Mutating a nanobody against a DUF1330 protein

The target is a DUF1330 domain-containing protein from Alphaproteobacteria.

Target sequence: MSVMQKHDLEKYAEYSAQGFVSLNGIECEVIVGEGIELLEGAPPGSSVVIIRFPDNDAAMRWYRSEAYQKAIPMRHAAADTAFVLHFTDNK

Starting nanobody (numbered sequentially, not by an antibody scheme): QVQLVESGGGLVQAGGSLRLSCAASGFTYPIVAVYWYRQAPGKEREWVAAISIRLGITRYADSVKGRFTISRDNAKNTVYLQMNSLKPEDTAVYYCNVFTADDDDDVEKYWGQGTQVTVSA

Predicted complex (target, then binder):
């Protein structure tokens, strides 16, 4: 799960294209939210991406992959990243 | 040689429809994403819609959601922007921005020259 504030939409498009390429052949569900409405608390950003993987190892292999790691500088150039976090559902 | 050609712009009355095309030819590597942008006179270029080709994910700016639809022709390297219920504020030059991925999964981007859309009251 990542939450960010985009400040360069064209550079963000480069990151997004590279990020989706890094998911090639990986079983996952991708949810992209724009214009987050804050109901309570302090606003962390206005954009959210959630990727659901079949297991924790799959998520971490993707995050640490060369294909995704080379996209990270593009994200930093295009957006202020509030956080990127990994968590396991409790099952 | 790599070519990226936008077409389908023109003059239409408010409430009308247009279908923009972004046709790609001469590309060595597959297209992985397409973005549509627009720029009205005196305004900054704004994002309109996007498609992630392999995942089939489409996204739209709030100002066009429910009116515009981005789609792809599976038999051609062509992406479409169907624009319905057009309004005078949709008047702009529309640009397609195409991304390819090479064998090392490095992404490259290409811009079309734009197509004019004019919506009269």
């Amino acid at each position: 799960m990542s939450v960010m504030q985009k400040h360069d939409l064209e550079k963000y498009a480069e990151y997004s294209a590279q990020g989706f390429v890094s998911l090639n052949g990986i079983e996952c569900e991708v949810i992209v939210g724009e214009g987050i409405e804050l109901l309570e608390g302090a606003p962390p950003g206005s954009s959210v991406v959630i990727i659901r993987f079949p297991d924790n190892d799959a998520a971490m292999r993707w995050y640490r992959s060369e294909a995704y790691q080379k996209a990270i500088p593009m994200r930093h150039a295009a957006a202020d990243t509030a956080f990127v976090l990994h968590f396991t559902d409790n099952k | 040689q790599v070519q990226l050609v936008e077409s389908g712009g023109g003059l239409v009355q408010a409430g009308g429809s247009l279908r923009l095309s972004c046709a790609a030819s001469g590309f060595t590597y597959p297209i992985v994403a397409v973005y549509w942008y627009r720029q009205a006179p005196g305004k900054e270029r704004e994002w309109v819609a996007a498609i992630s080709i392999r995942l089939g994910i489409t996204r739209y700016a709030d100002s066009v959601k429910g009116r515009f639809t981005i789609s792809r022709d599976n038999a051609k390297n062509t992406v479409y922007l169907q624009m319905n219920s057009l309004k005078p504020e949709d008047t702009a030059v529309y640009y397609c921005n195409v991304f390819t991925a090479d064998d090392d999964d490095d992404v490259e981007k290409y811009w079309g020259q734009g197509t004019q859309v004019t919506v009269s009251a």

All structures and changes in binding described here are predictions, not measurements.

1. What does D106N do in the binder's CDR3? Result: The mutant matches the starting design in silico and is not kept. A salt bridge to target Lys70 becomes a hydrogen bond, so the charge appears dispensable.

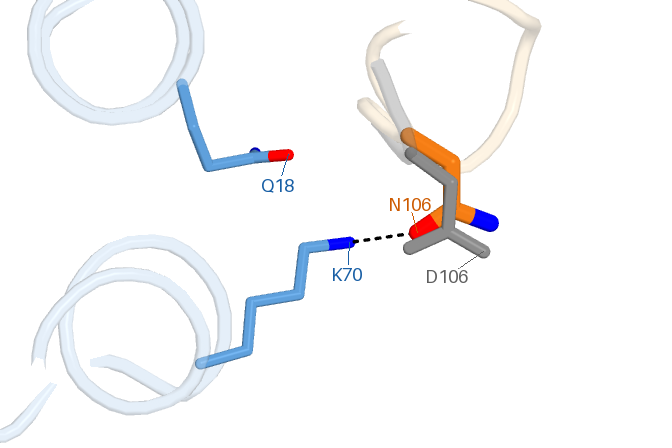
D106N beside target Gln18 and Lys70, with the old side chain gray, the new one orange and target residues blue. These views use one predicted model apiece and draw its polar contacts as dashes; some don't hold up in repeat predictions, and the text doesn't count them.

2. How does L55F/A101P/D106N fare? Result: It far outperforms the start in silico and becomes the working design. In CDR2, Leu55 packs only against target Phe20, whereas Phe55 also reaches Leu23, Cys28 and Val30. Binder Pro101 retains the contact with target Val21, Asn106 hydrogen-bonds to Lys70, and binder Arg54 gains hydrogen bonds to the target backbone at Leu23 and Ile26. The larger ring plausibly covers the hydrophobic patch better, though its contribution is not isolated.

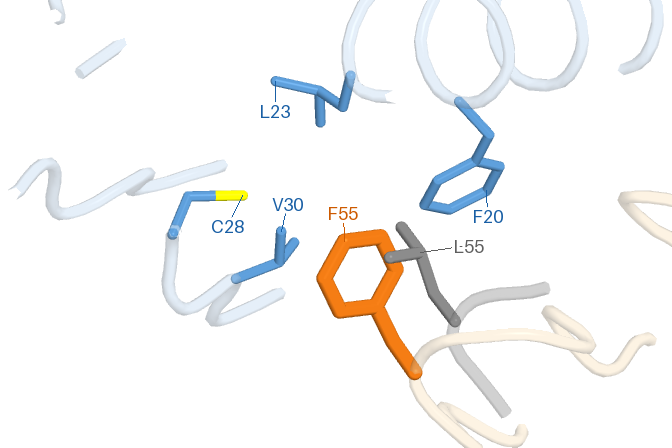
L55F with target Phe20, Leu23, Cys28 and Val30.

3. What comes of G56S/N106D/K109H? Result: This mutant underperforms the working design in silico. Binder Asp106 restores the salt bridge to target Lys70, but His109 loses the lysine's salt bridge and packing with target Glu14, a possible cause of the decline. Binder position 56 makes no lasting contact either way.

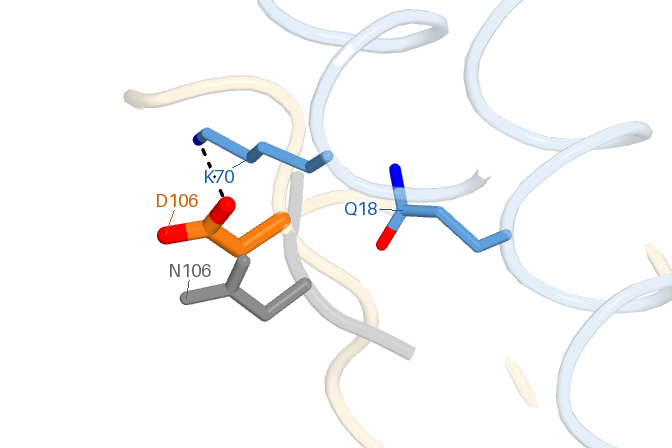
N106D near target Gln18 and Lys70.

4. What happens with Y35T in CDR1? Result: The mutant outperforms the working design in silico and replaces it. Tyr35 rests against target Ala13, which the smaller threonine only grazes. Meanwhile, binder Arg59 gains packing with target Tyr12, and binder Val107 with target Val21. Removing the ring may let the surfaces settle together differently.

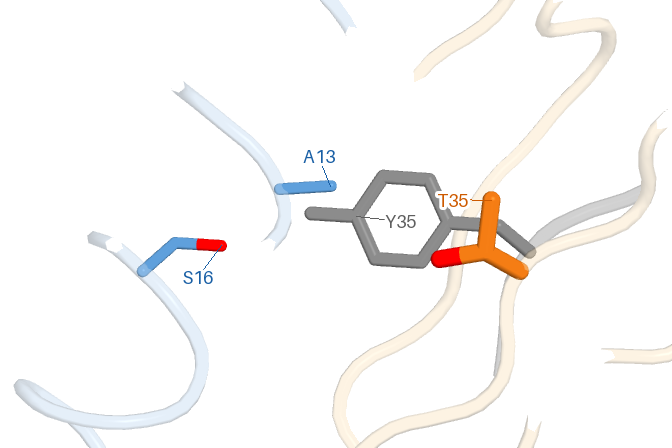
Y35T beside target Ala13 and Ser16.

5. How does R54Y/I57L/D105E compare? Result: It underperforms by a wide margin in silico. In the working design, Arg54 bonds to a target loop's backbone, Ile57 lies against target Val30 and Val32, and Asp105 engages target Gln18 and Val21. The mutant cannot be placed reliably on the target, so the fate of these contacts is unknown.

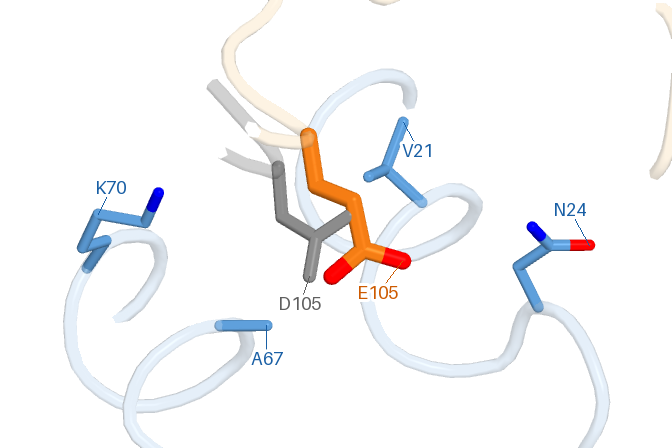
D105E with target Val21, Asn24, Ala67 and Lys70.

6. What is the effect of F55L/F99V/D104L? Result: In silico, it falls far below the working design, with no dependable binding geometry. It removes two binder rings: Phe55 from the patch around target Phe20, and Phe99 from the target's helical Ala13, Glu14 and Ala17. Lost packing is a reasonable guess, but binder Asp104, whose backbone bonds to target Lys70, changes too.

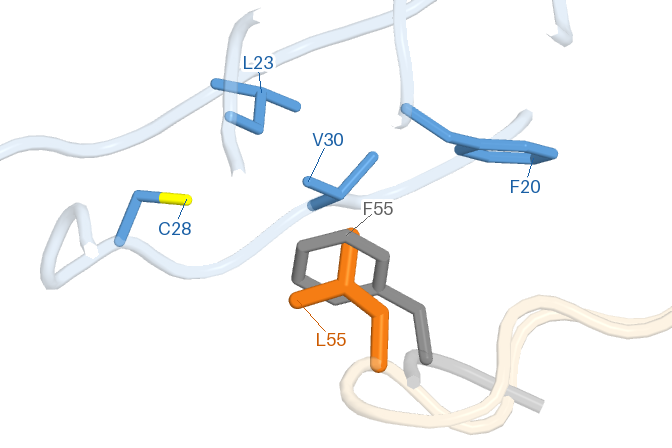
F55L with target Phe20, Leu23, Cys28 and Val30.

7. Where does F55Y/F99Y/K109N land? Result: It underperforms in silico. Binder Tyr99 preserves the phenylalanine's contacts, but Tyr55 loses target Leu23 and Asn109 gives up the salt bridge to target Glu14. Either the added hydroxyls or the missing charge could be responsible.

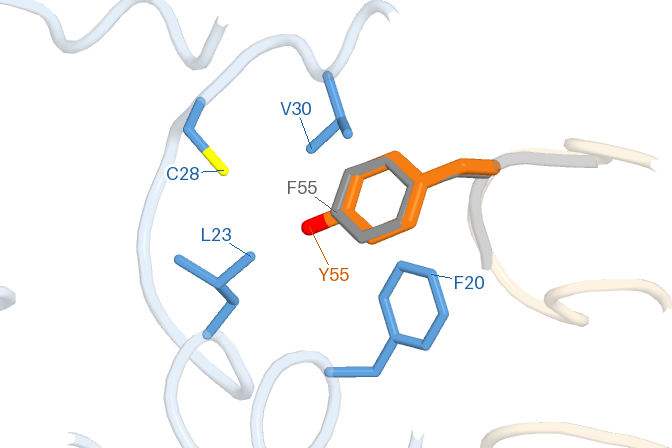
F55Y with target Phe20, Leu23, Cys28 and Val30.

8. What does V107A do in CDR3? Result: The mutant is level with the working design in silico and is set aside. Alanine no longer reaches target Val21, but keeps the packing with Ala17 and Gln18 and the hydrogen bond from its backbone to Gln18. A small side chain seems sufficient here.

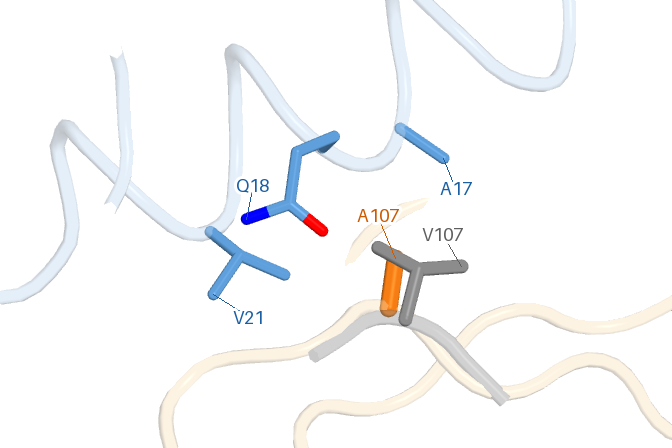
V107A beside target Ala17, Gln18 and Val21.

9. How does S52I/G56S/K109H turn out? Result: The combination underperforms in silico. Binder Ile52 touches target Phe20 as serine does, and Ser56 finds no stable partner. His109 offers target Glu14 a hydrogen bond in place of a salt bridge, and a mostly neutral histidine may suit that carboxylate less well than lysine.

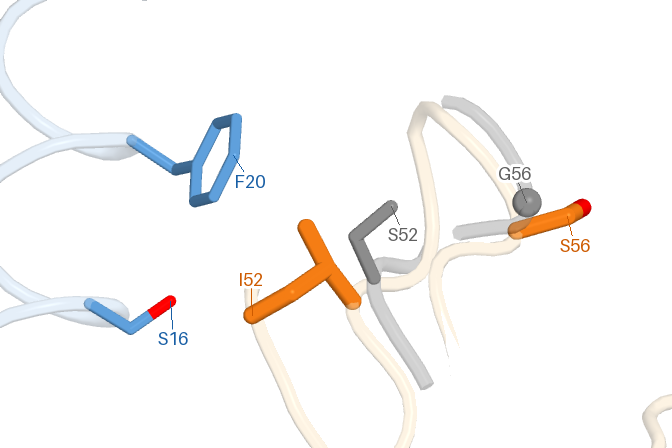
S52I/G56S with target Ser16 and Phe20.

10. What follows from G56D in CDR2? Result: Performance in silico is essentially unchanged, and Gly56 stays. Neither residue holds a contact with the target, which may explain why the charge is tolerated.

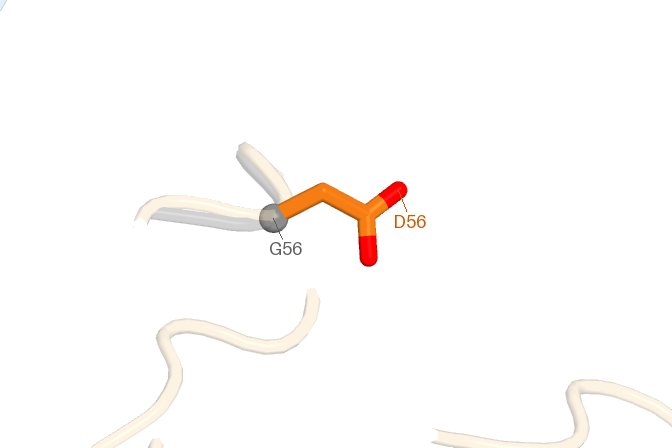
G56D, with no target residue close enough to draw.

11. What about R54Q/R59V/D105W? Result: It greatly underperforms in silico and yields no trustworthy pose. Besides altering binder Arg54 and Asp105, it removes Arg59, which packs against target Tyr12 and Glu34 and hydrogen-bonds to Ser16. Any relief of repulsion from nearby target Lys6 is apparently outweighed.

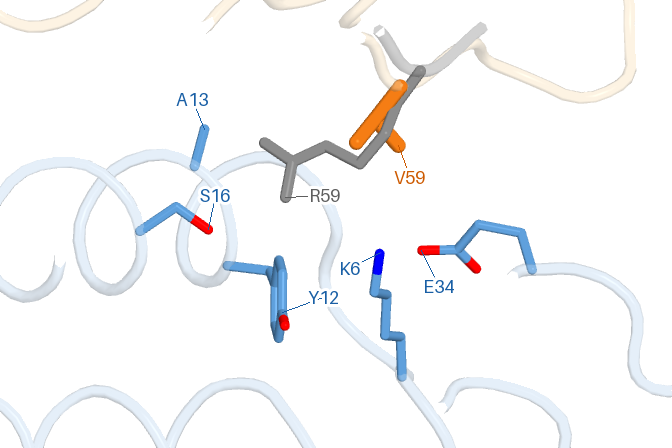
R59V with target Lys6, Tyr12, Ala13, Ser16 and Glu34.

12. How does the binder respond to A33W/F99N/D105Y? Result: It underperforms heavily in silico, and its placement is uncertain. Large rings replace binder Ala33, which just brushes target Phe20, and Asp105, next to target Val21. Polar asparagine replaces Phe99 against the target helix. Crowding and lost packing are both possible, but cannot be separated.

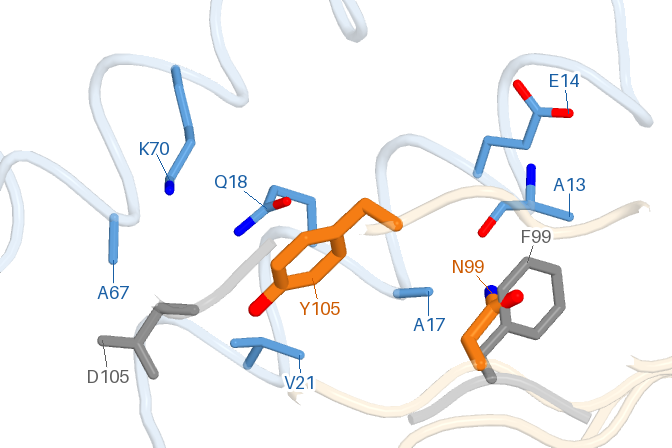
D105Y/F99N laid onto the earlier design's pose, with target Ala13, Glu14, Ala17, Gln18, Val21, Ala67 and Lys70.

13. What does R54Y do alone? Result: The mutant underperforms the working design in silico. Arg54 hydrogen-bonds to the backbone of target Leu23 and Ile26, while tyrosine makes no persistent contact. Arginine's reach and multiple donors probably suit the carbonyls where the helix runs into a loop.

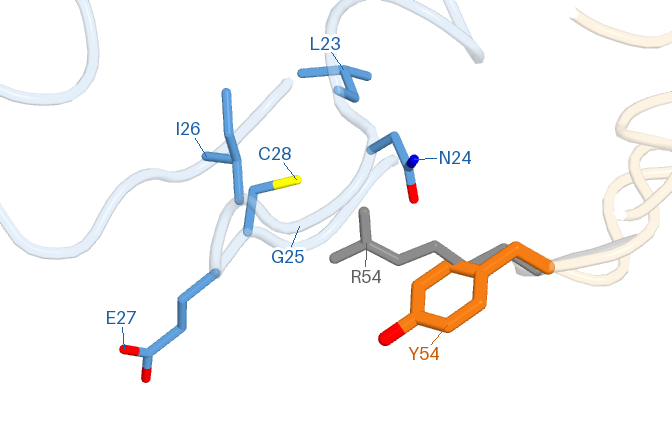
R54Y beside target residues Leu23 through Cys28.

14. And D105F on its own? Result: It underperforms sharply in silico, leaving no reliable model of the complex. Asp105 sits against target Val21 and bonds through its backbone to Gln18. A bulky hydrophobic ring may disturb this stretch of CDR3, although those contacts alone do not explain so large a drop.

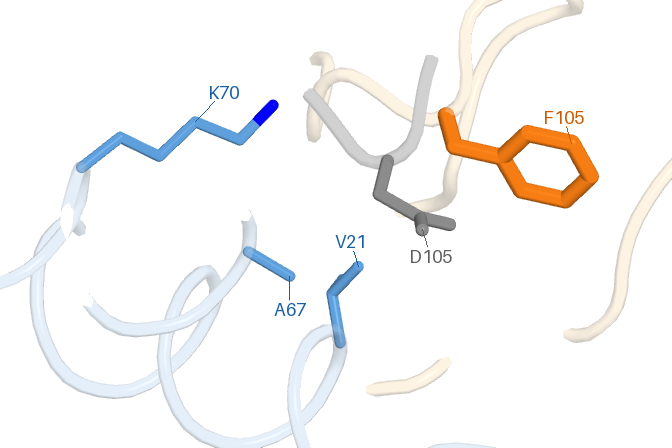
D105F laid onto the earlier design's pose, with target Val21, Ala67 and Lys70.

15. What comes of S52I/P101H/V107A? Result: It outperforms the working design in silico, and all three mutations are carried forward. Binder His101 keeps proline's packing with target Val21 and adds a hydrogen bond to Asn24. Ile52 stays against target Phe20, while Ala107 lets go of target Val21. Since V107A was neutral alone, the new bond or the more hydrophobic Ile52 may account for the gain.

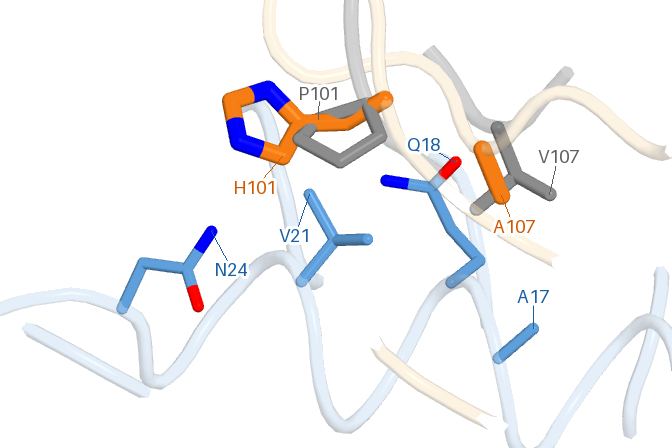
V107A/P101H with target Ala17, Gln18, Val21 and Asn24.

16. How does F55Y/R59S/F99I fare? Result: In silico, it underperforms by a large margin. Binder Tyr55 loses target Cys28, Ser59 loses the packing with target Tyr12 and the salt bridge to Glu34, and Ile99 comes away from the target helix. Thinning the interface at several places probably adds up.

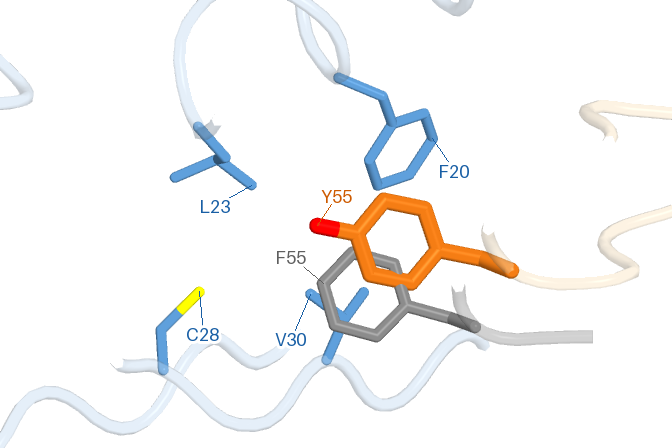
F55Y near target Phe20, Leu23, Cys28 and Val30.

17. What happens with T35S/R54E/D105S? Result: This mutant strongly underperforms in silico. Binder Ser35 loses a faint contact with target Ala13, and Ser105 only skims target Gln18, Val21 and Ala67. Glu54 loses arginine's bonds to the target backbone, as expected for a carboxylate that cannot donate to carbonyls. The salt bridge from binder Arg45 to target Glu10 also disappears.

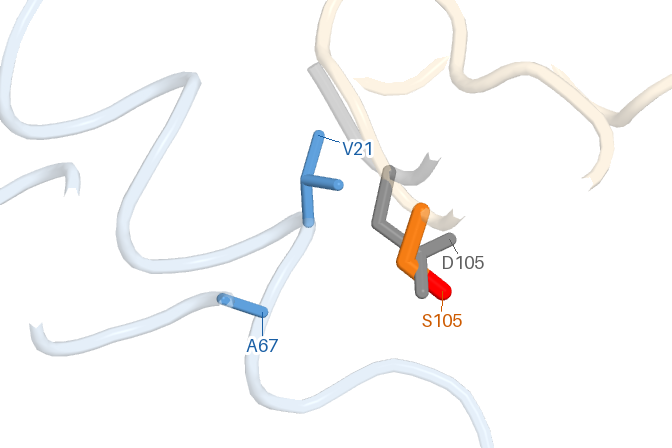
D105S beside target Val21 and Ala67.

18. Where does H101D/N106D/A107V land? Result: It underperforms in silico. Binder Asp101 keeps histidine's contacts and Asp106 forms a salt bridge with target Lys70. Val107 reaches target Val21 but loses its backbone bond to Gln18, and binder Val32 leaves target Phe20. These mixed changes give no clear explanation.

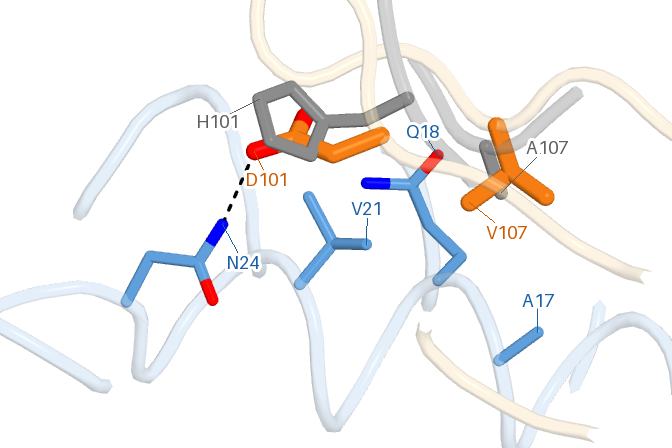
A107V/H101D with target Ala17, Gln18, Val21 and Asn24.

19. What is the effect of N106G? Result: The mutant severely underperforms in silico. Asparagine's hydrogen bond to target Lys70 is lost, as are the backbone bonds from binder Asp104 and Asp105 to target Lys70 and Gln18, respectively. Glycine's flexibility may unsettle the whole segment.

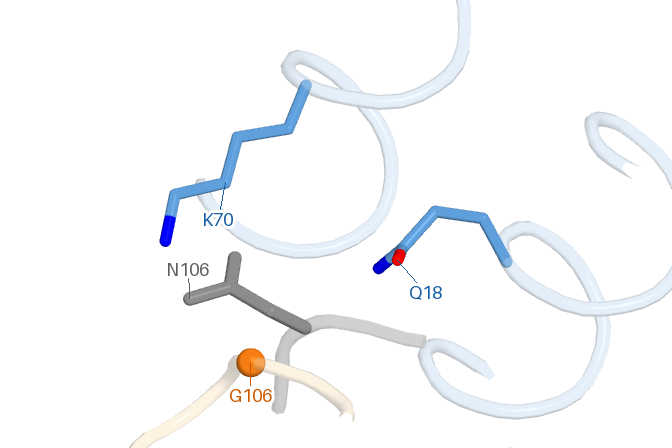
N106G near target Gln18 and Lys70.

The best design overall is mutant 15, which carries Y35T/S52I/L55F/A101H/D106N/V107A relative to the start. It far outperforms the starting nanobody in silico, and its interface is predicted with confidence.

Final sequence: QVQLVESGGGLVQAGGSLRLSCAASGFTYPIVAVTWYRQAPGKEREWVAAIIIRFGITRYADSVKGRFTISRDNAKNTVYLQMNSLKPEDTAVYYCNVFTHDDDDNAEKYWGQGTQVTVSA

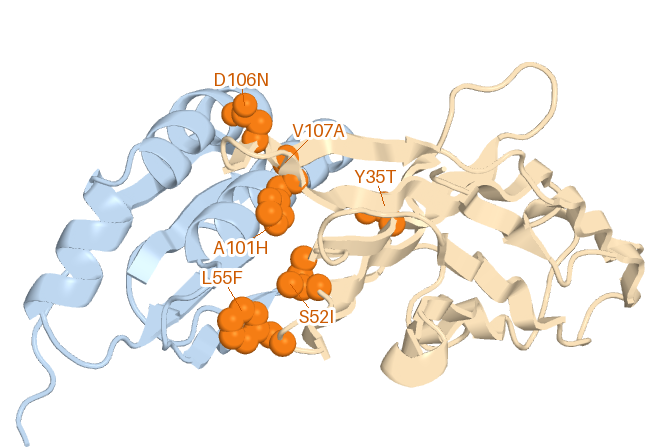
The final complex, with the target pale blue, the binder pale orange and side chains that differ from the start as orange spheres.

What does this target want from a binder? The predictions favor hydrophobic cover for target Phe20, Cys28 and Val30, supplied by binder Phe55 with Ile52 and Ile57, and a phenylalanine at binder position 99 against the helix at target Ala13 and Ala17. Around these they favor polar partners: binder Arg54 for the target backbone at Leu23 and Ile26, His101 for target Asn24, and Asn106 for target Lys70, where aspartate does equally well in the starting design. Binder Arg45, Arg59 and Lys109 pair with target Glu10, Glu34 and Glu14, respectively.

Single mutations give the clearest support to binder Arg54, Asp105, a hydrogen-bonding side chain at 106, and threonine over tyrosine at 35. The other preferences rest on combined mutations or modelled contacts. Binder position 107 accepts alanine or valine, and 56 tolerates aspartate. The predictions argue against tyrosine at 54, a bulky ring at 105, glycine at 106 and, less directly, replacing Phe55, Phe99 or Lys109.